# Side-chain swaps in an antibody Fv modelled against a monooxygenase

The target was an antibiotic biosynthesis monooxygenase from Gammaproteobacteria.

Target sequence: MAIGIIARLKIKEGMNEEFEGIFLKLQAAVAEKEPGNNFYALHKSADDPQTYVVLEQYSDEDALKAHGGSDHFRSLGREMGKCMDGGPQLEQMQAV

Starting Fv, numbered sequentially along each chain: VH: EVQLVESGGGLVQPGGSLRLSCAASGYTFTDYAMHWVRQAPGKGLEWVGYNDIEEGTSNYNEKFKGRFTISSDKSKNTAYLQMNSLRAEDTAVYYCSRENDDGQLDYWGQGTLVTVSS VL: DIQMTQSPSSLSASVGDRVTITCRASQAIGFQLAWYQQKPGKAPKLLIYSADTLQTGVPSRFSGSGSGTDFTLTISSLQPEDFATYYCQENLFGFITFGQGTKVEIK

Modelled complex:
């Protein structure tokens, strides 16, 4: 069954454009290299300009594991981490 | 052979400062982030923060932000942990550890003991 | 902030026993979980990463399982050298949290 992920990220003041640029590179790499990813999309909160949510879906657990272990996610994730104000808040769910 | 060697630990008074060093060898220093992890006597592991050696940027456990500074010197293959406003609860063995390509702490130093006591 | 809670805090076991240690994350972390072994006076040693992948050189009696919030480390037949403290650890974008540890002692 497909697996949904919500990742809520807080971004340091002044780093929004840098973070968004890094995410676009990551999104492109996911689209190119991860056939098991169904979608990978960044959203900015309407209420808080420093809060973003990534909406993700993977076809199965193997696809989710491949995402987390990929070179592009680890490399670009480290770059995104420098923009983040603390760690992410995550929720995992089952597709219906 | 990858080696990490911490130094600079010792006895310090409350309110004091201390700088720890982590000398790295056996690999390309700029390719890996360096983390600091501490362990109070008889207690578990507690992450302090890291320095991205290539970019020179750092992130911290929120608990230590403002008191501790993590940095590095690429020319000396050395990472640093500057600790200010030390308190008794900062007494611990401090380890440095390298983050590998899989995001895990694969090599650790032997640790250096910091004792904060009046 | 993510909290990592291990169970039990300590256990006593005999050589040859099957030992199971659990780790619960306060938020789903996918497969981003590692297990470390630490012997007294030594630095921790990486055993398992990505929840279930053995680090090179780690004996096959160690195994990991789980995803999301609930993870397990299993030692299928405990050996004398396995008496140690075990820690789970998450790493998300470079932000790390360790569990409080599980001490495995000789019965």
């Amino acid at each position: 069954m497909a697996i949904g992920i919500i990742a809520r990220l807080k971004i340091k003041e002044g780093m929004n454009e840098e973070f968004e640029g890094i995410f676009l590179k990551l999104q492109a790499a996911v689209a190119e290299k991860e056939p098991g990813n169904n979608f990978y999309a960044l959203h900015k909160s309407a209420d808080d300009p420093q809060t973003y949510v990534v909406l993700e879906q993977y076809s199965d657990e193997d696809a989710l594991k491949a995402h987390g272990g990929s070179d592009h996610f680890r490399s670009l994730g480290r770059e995104m981490g420098k923009c983040m104000d603390g760690g992410p808040q995550l929720e995992q769910m089952q597709a219906v | 052979e990858v080696q990490l060697v911490e130094s600079g630990g010792g006895l310090v008074q409350p309110g004091g400062s201390l700088r720890l060093s982590c000398a790295a060898s056996g690999y390309t220093f700029t390719d890996y982030a360096m983390h600091w992890v501490r362990q109070a006597p008889g207690k578990g592991l507690e992450w302090v923060g890291y320095n991205d050696i290539e970019e020179g940027t750092s992130n911290y456990n929120e608990k230590f932000k403002g008191r501790f500074t993590i940095s590095s010197d690429k020319s000396k293959n050395t990472a640093y942990l500057q600790m200010n406003s030390l308190r008794a609860e900062d007494t611990a063995v401090y380890y440095c550890s390298r983050e590998n390509d899989d995001g895990q702490l694969d090599y650790w130093g032997q640790g250096t003991l910091v004792t904060v006591s009046s | 902030d993510i909290q990592m809670t291990q169970s039990p805090s300590s256990l006593s076991a005999s050589v040859g026993d099957r030992v199971t240690i659990t780790c619960r994350a306060s938020q789903a972390i996918g497969f981003q979980l590692a297990w470390y072994q630490q012997k007294p006076g030594k630095a921790p040693k990486l055993l398992i990463y990505s929840a279930d992948t053995l680090q090179t050189g780690v004996p096959s009696r160690f195994s990991g399982s789980g995803s999301g919030t609930d993870f397990t480390l299993t030692i299928s037949s405990l050996q004398p050298e396995d008496f140690a403290t075990y820690y789970c650890q998450e790493n998300l974008f470079g932000f790390i949290t360790f569990g409080q540890g599980t001490k495995v002692e000789i019965k």

All structures and outcomes were computed rather than measured, with each effect judged from a predicted interface.

## VL Phe95→Leu

Swapping VL Phe95 for Leu in CDR-L3 loosened the predicted hold on the target. The ring had rested against the target loop at Met84, Gly86 and Gly87, where leucine found no stable contact. Although new hydrogen bonds appeared elsewhere, VH contacts with target Lys12, Lys82 and Asp85 were lost. The starting design remained the current lead.

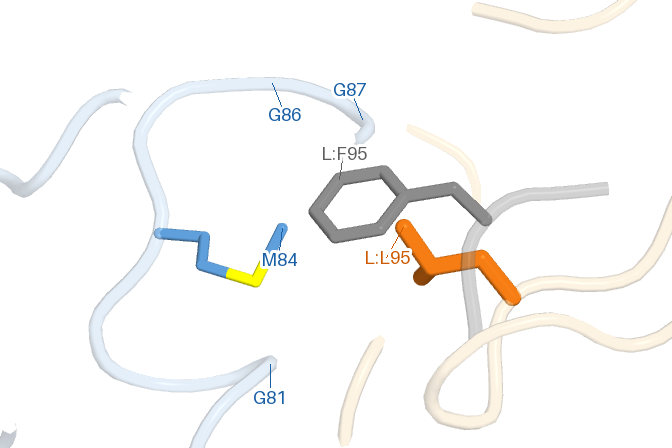
VL Phe95→Leu beside target Gly81, Met84, Gly86 and Gly87, with the old side chain gray, the new one orange and target residues blue. Throughout, dashed lines are the polar contacts of just the one model drawn; the description keeps to bonds found in a majority of the models.

## VL Leu92→Ile

For VL Leu92→Ile, the predicted verdict on binding was neutral. Both isomers lay against target Pro88 and Leu90, so this CDR-L3 position seemed indifferent to where the side chain branched. The swap was not retained.

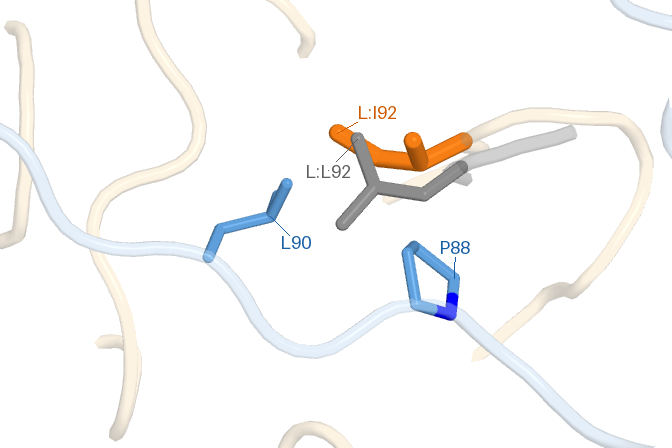
VL Leu92→Ile with target Pro88 and Leu90.

## VL Phe95→Asp

When VL Phe95→Asp was evaluated, the computed call was neutral, and the current lead stood. Like leucine, aspartate gave up the contacts with target Met84, Gly86 and Gly87. Elsewhere, VH Glu99 gained a salt bridge to target Arg74 and VH Tyr50 met Arg78, while VH Asn59 lost its hydrogen bonds. The contacts did not clearly explain why aspartate fared better than leucine.

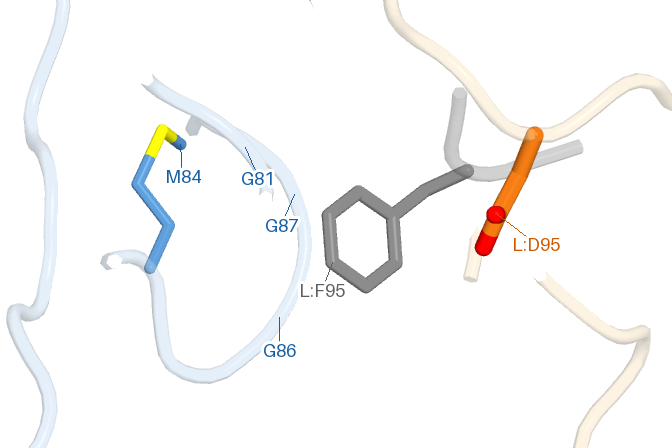
VL Phe95→Asp with target Gly81, Met84, Gly86 and Gly87.

## VH Gly103→Leu / VL Gln32→His

The predicted outcome of VH Gly103→Leu / VL Gln32→His was a gain of affinity. In CDR-H3, glycine had only grazed target Arg74, whereas leucine packed against it; the long aliphatic stem of arginine can accept a nonpolar partner. In CDR-L1, histidine traded a hydrogen bond to the backbone of target Gly68 for packing against Gly68 and Phe73. Either swap could have contributed, and both passed into the current lead.

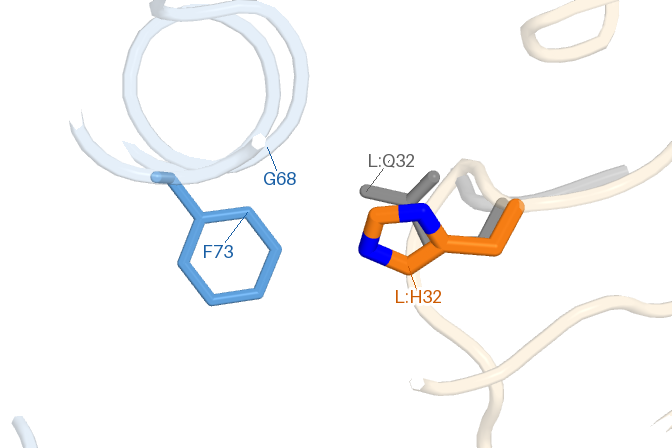
VL Gln32→His with target Gly68 and Phe73.

## VH Tyr50→Lys / VH Asp52→Glu

The VH Tyr50→Lys / VH Asp52→Glu mutant was expected to bind less strongly and was discarded. In CDR-H2, lysine lost the tyrosine's marginal contact with target Gly81 and Lys82, and the longer acid moved its salt bridge from target Lys82 to Arg78. An added positive charge near this basic helix may have been unwelcome, but the two effects were not separated.

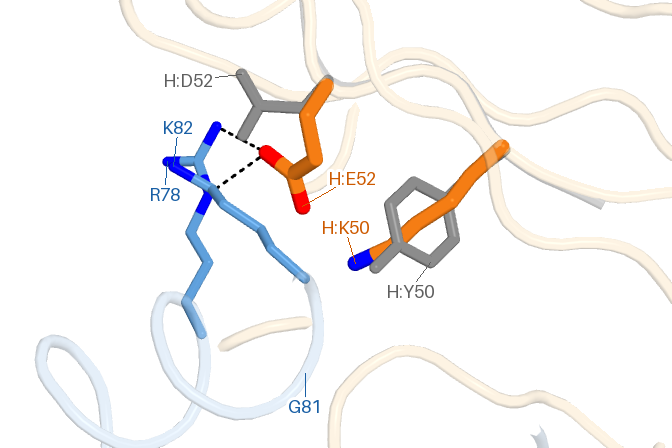
VH Tyr50→Lys / VH Asp52→Glu with target Arg78, Gly81 and Lys82.

## VH Asp102→Leu / VL His32→Gln

VH Asp102→Leu / VL His32→Gln brought neither gain nor loss in predicted binding and was set aside. Leucine removed a CDR-H3 salt bridge to target Arg74, while glutamine restored the hydrogen bond to the Gly68 backbone in place of the histidine's packing. This hinted that VH Leu103 had mattered more to the earlier gain, although the two new swaps might have offset each other.

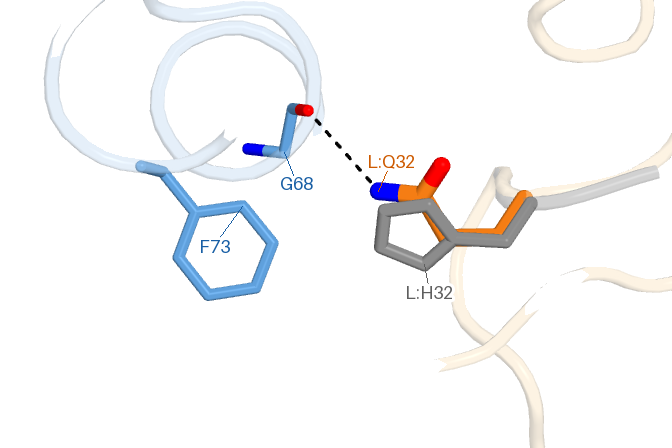
VL His32→Gln with target Gly68 and Phe73.

## VH Asp101→Glu / VL Phe31→Met

With VH Asp101→Glu / VL Phe31→Met, the modelled grip slackened, so neither swap was kept. Both CDR-H3 acids merely brushed target Arg74. In CDR-L1, phenylalanine had covered target Leu64 and Lys65, but methionine reached only Lys65, and VL Phe93 also lost target Met80. Reduced nonpolar packing was a plausible cause, though neither swap was tested alone.

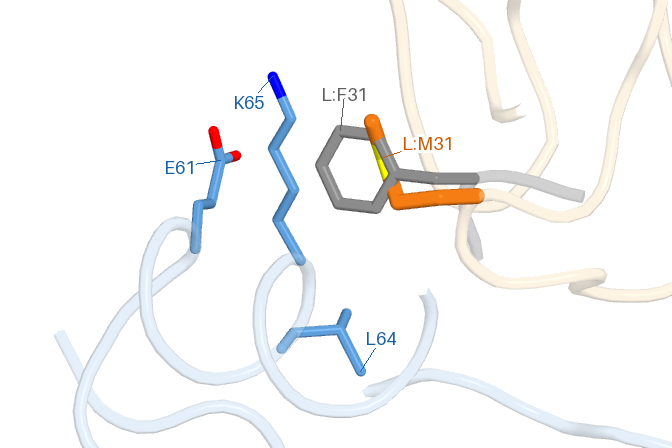
VL Phe31→Met with target Glu61, Leu64 and Lys65.

## VL Leu92→Gly

The computed verdict on VL Leu92→Gly was neutral, and leucine stayed. Removing the side chain abolished packing on target Pro88 and Leu90, leaving only glancing contact with Gly87 and Pro88. Together with the isoleucine mutant, this suggested that the side chain here contributed little.

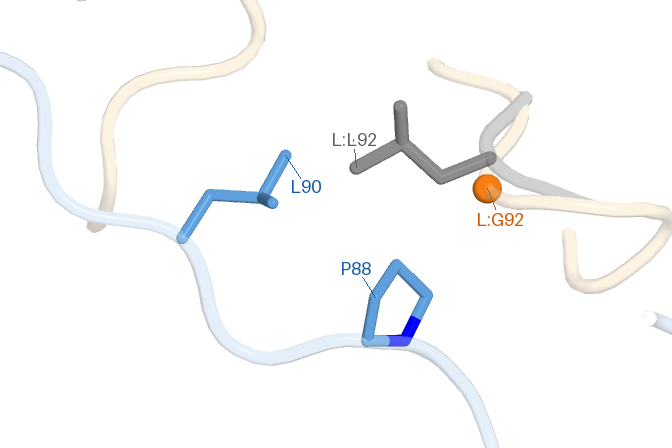
VL Leu92→Gly with target Pro88 and Leu90.

## VL Phe31→Trp

VL Phe31→Trp was assessed for binding, and the prediction was unfavorable. Tryptophan kept the contacts with target Leu64 and Lys65 and added Glu61, so lost contacts could not account for the result. The larger ring may have fitted this helix less comfortably. Phenylalanine was retained.

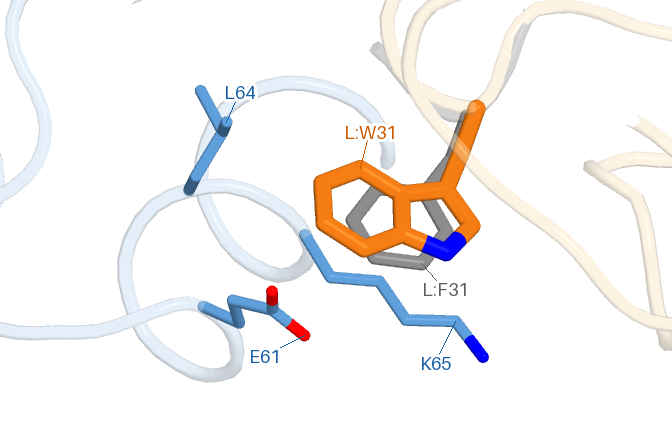
VL Phe31→Trp with target Glu61, Leu64 and Lys65.

## VH Glu99→Trp / VL His32→Met

For VH Glu99→Trp / VL His32→Met, no change in affinity was predicted, and the current lead was unaltered. Tryptophan forfeited the CDR-H3 salt bridge to target Arg78, and methionine kept only slight contact with Gly68. However, VH Asp52 and the backbone of VH Asp31 now engaged target Arg78, which may have compensated.

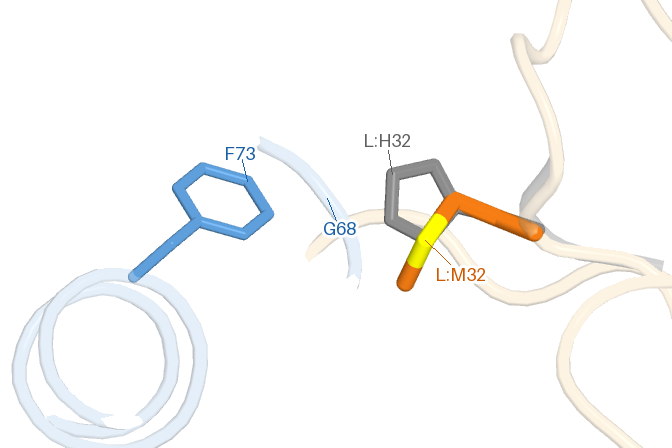
VL His32→Met with target Gly68 and Phe73.

## VL Ser50→Gly / VL Asp52→Ala

The VL Ser50→Gly / VL Asp52→Ala mutant probably bound less strongly, according to the prediction, and was not pursued. Serine had only skirted target Lys65, but aspartate had formed a salt bridge with it, and neither smaller CDR-L2 residue held any contact. Loss of the charge pair was the likelier cause, though it was not isolated.

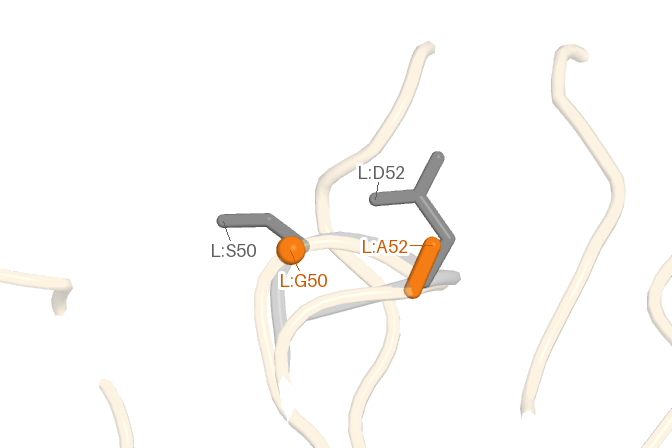
VL Ser50→Gly / VL Asp52→Ala, with the old binder laid onto the new pose and no target residue near enough to draw.

## VL Phe93→Trp

VL Phe93→Trp was dropped, as its predicted binding was worse. This CDR-L3 phenylalanine had nestled among target Phe73, Gly77, Met80, Met84 and Pro88, a nonpolar site well suited to an aromatic ring. Tryptophan reached target Leu9 but left Gly77 and Pro88, and the salt bridge from VH Glu99 to target Arg78 broke. The extra bulk apparently disturbed the fit.

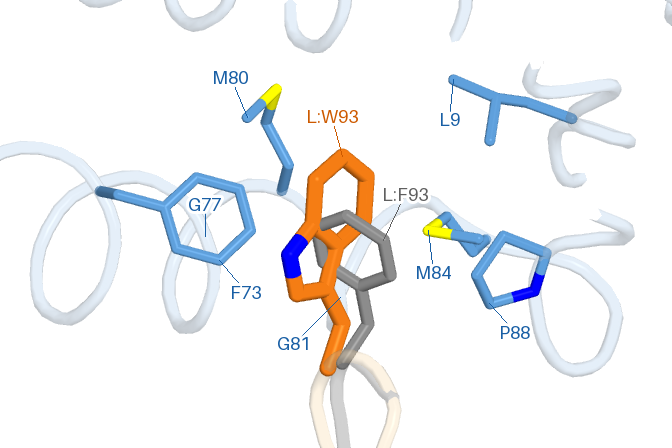
VL Phe93→Trp among target Leu9, Phe73, Gly77, Met80, Met84 and Pro88.

## VH Glu55→Asp / VH Thr57→Ser

Introducing VH Glu55→Asp / VH Thr57→Ser tightened the predicted hold, and this mutant became the current lead. In CDR-H2, the shorter acid preserved both packing and a salt bridge with target Lys82, while serine largely withdrew from that lysine. VH Asp55 and VH Asp52 also lay near the like charge of target Glu79. These contacts offered no evident reason for the gain, which belonged to the pair jointly.

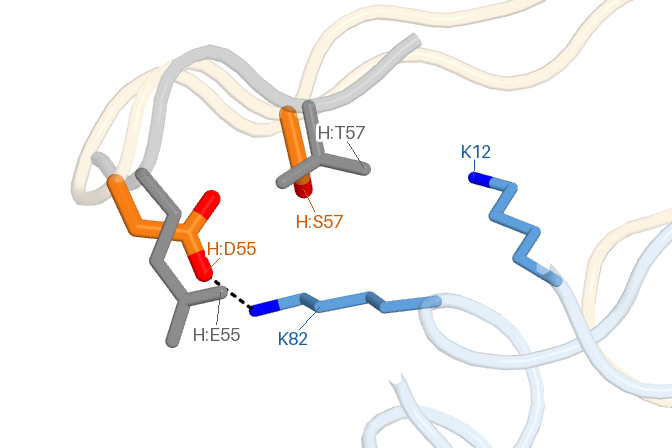
VH Glu55→Asp / VH Thr57→Ser with target Lys12 and Lys82.

## VH Ala33→Asp / VL Gly30→Pro

For VH Ala33→Asp / VL Gly30→Pro, the modelled verdict was neutral, and the pair was not adopted. In CDR-H1, aspartate turned a faint contact with target Arg78 into a salt bridge. In CDR-L1, glycine had scarcely met target Gln92, whereas proline packed against Leu64 and Leu90. VL Ala28 gained target Glu91 and VL His32 lost Phe73, but the new contacts yielded no net benefit.

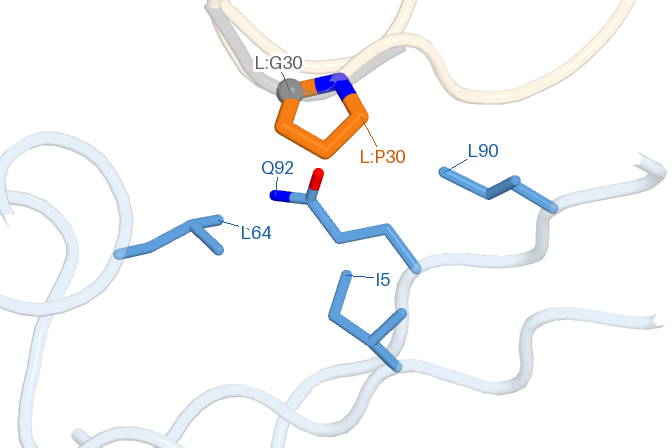
VL Gly30→Pro with target Ile5, Leu64, Leu90 and Gln92.

## VL Gly30→Pro

Evaluated alone, VL Gly30→Pro received a favorable prediction and entered the current lead. Proline again packed against target Leu64 and Leu90, with the same changes at VL Ala28 and VL His32. Its nonpolar ring suited the two leucines and may also have stiffened the loop. By comparison, VH Asp33 appeared to have cancelled this benefit despite its salt bridge, perhaps through the cost of stripping water from a charge.

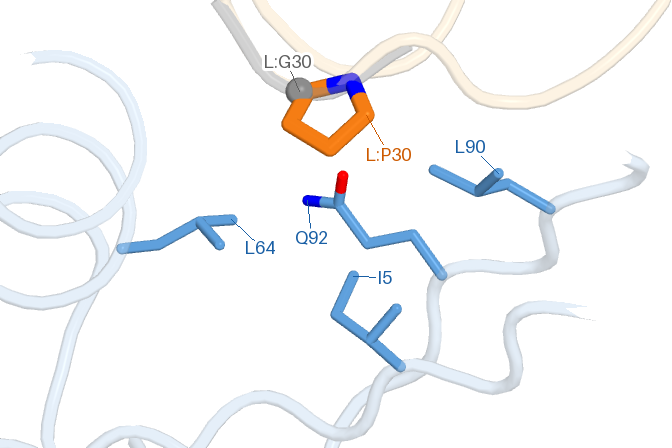
VL Gly30→Pro with target Ile5, Leu64, Leu90 and Gln92.

## VH Asp102→Asn

VH Asp102→Asn left the predicted affinity about the same and was not carried forward. The neutral amide lost the salt bridge to target Arg74 and stayed only loosely beside it. As the earlier leucine mutant had suggested, this charge pair seemed dispensable.

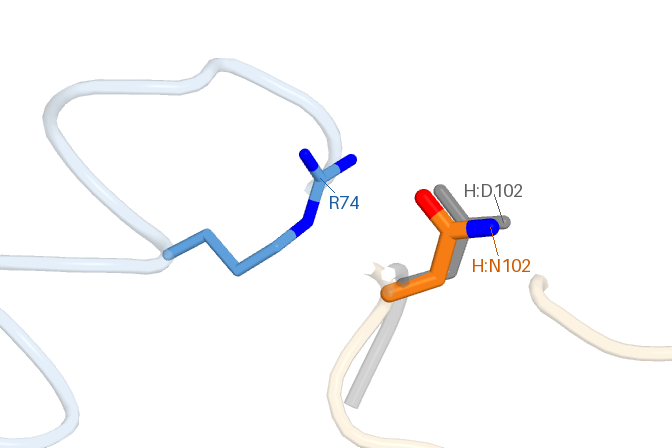
VH Asp102→Asn with target Arg74.

## VL Phe31→Tyr / VL Asp52→Tyr

The VL Phe31→Tyr / VL Asp52→Tyr mutant was predicted to bind more weakly and was rejected. VL Tyr31 kept none of the phenylalanine's contacts with target Glu61, Leu64 and Lys65, and VL Tyr52 replaced the salt bridge to Lys65 with packing. VL Pro30 also lost target Leu90. New VH contacts with target Arg78 evidently did not make up for this disruption, which could not be assigned to either tyrosine alone.

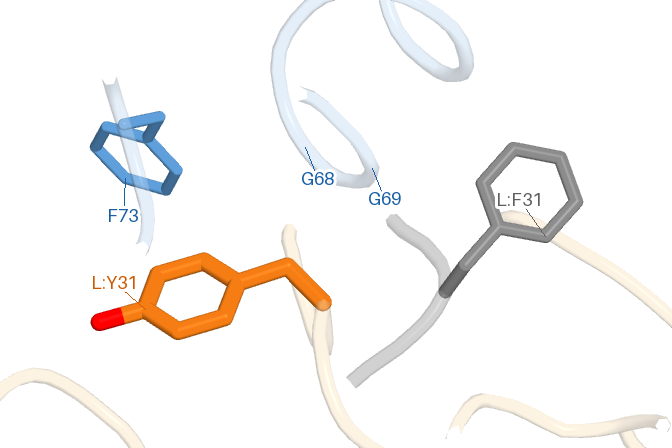
VL Phe31→Tyr, with the old binder laid onto the new pose, near target Gly68, Gly69 and Phe73.

## The final design and what the predictions favored

The best design carried VH Glu55→Asp / VH Thr57→Ser / VH Gly103→Leu / VL Gly30→Pro / VL Gln32→His. Its predicted binding was far better than that of the starting Fv, and its interface was modelled with confidence.

Final sequence: VH: EVQLVESGGGLVQPGGSLRLSCAASGYTFTDYAMHWVRQAPGKGLEWVGYNDIEDGSSNYNEKFKGRFTISSDKSKNTAYLQMNSLRAEDTAVYYCSRENDDLQLDYWGQGTLVTVSS VL: DIQMTQSPSSLSASVGDRVTITCRASQAIPFHLAWYQQKPGKAPKLLIYSADTLQTGVPSRFSGSGSGTDFTLTISSLQPEDFATYYCQENLFGFITFGQGTKVEIK

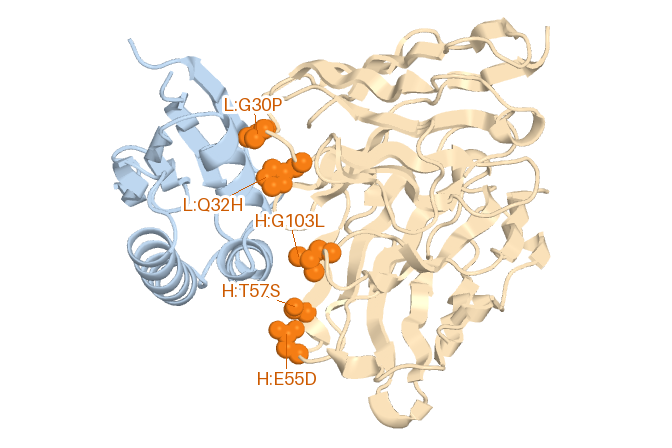
The final complex, with the target pale blue, the binder pale orange and side chains that differ from the start as orange spheres.

The predictions favored closely fitted nonpolar side chains in VL: phenylalanine at position 93 among target Phe73, Gly77, Met80, Met84 and Pro88, phenylalanine at 31 against Leu64 and Lys65, and proline at 30 against Leu64 and Leu90. Tryptophan was disfavored at both phenylalanine sites, and every mutant that replaced VL Phe31 fared worse. At VL 95, phenylalanine was preferred to leucine, although aspartate was tolerated.

Around the target's basic residues, the predictions favored an acid at VL 52 for Lys65, aspartates at VH 52 and 55 for Lys82 with serine at VH 57, and leucine at VH 103 against Arg74, all on the evidence of paired swaps. Lysine at VH 50 combined with glutamate at VH 52 was best avoided, as was an extra acid at VH 33. VL 92, VH 102 and, less certainly, VL 32 and VH 99 accepted substitution. More contacts or salt bridges did not by themselves improve predicted binding; the one gain traced to a single swap came from placing a small nonpolar ring against two target leucines.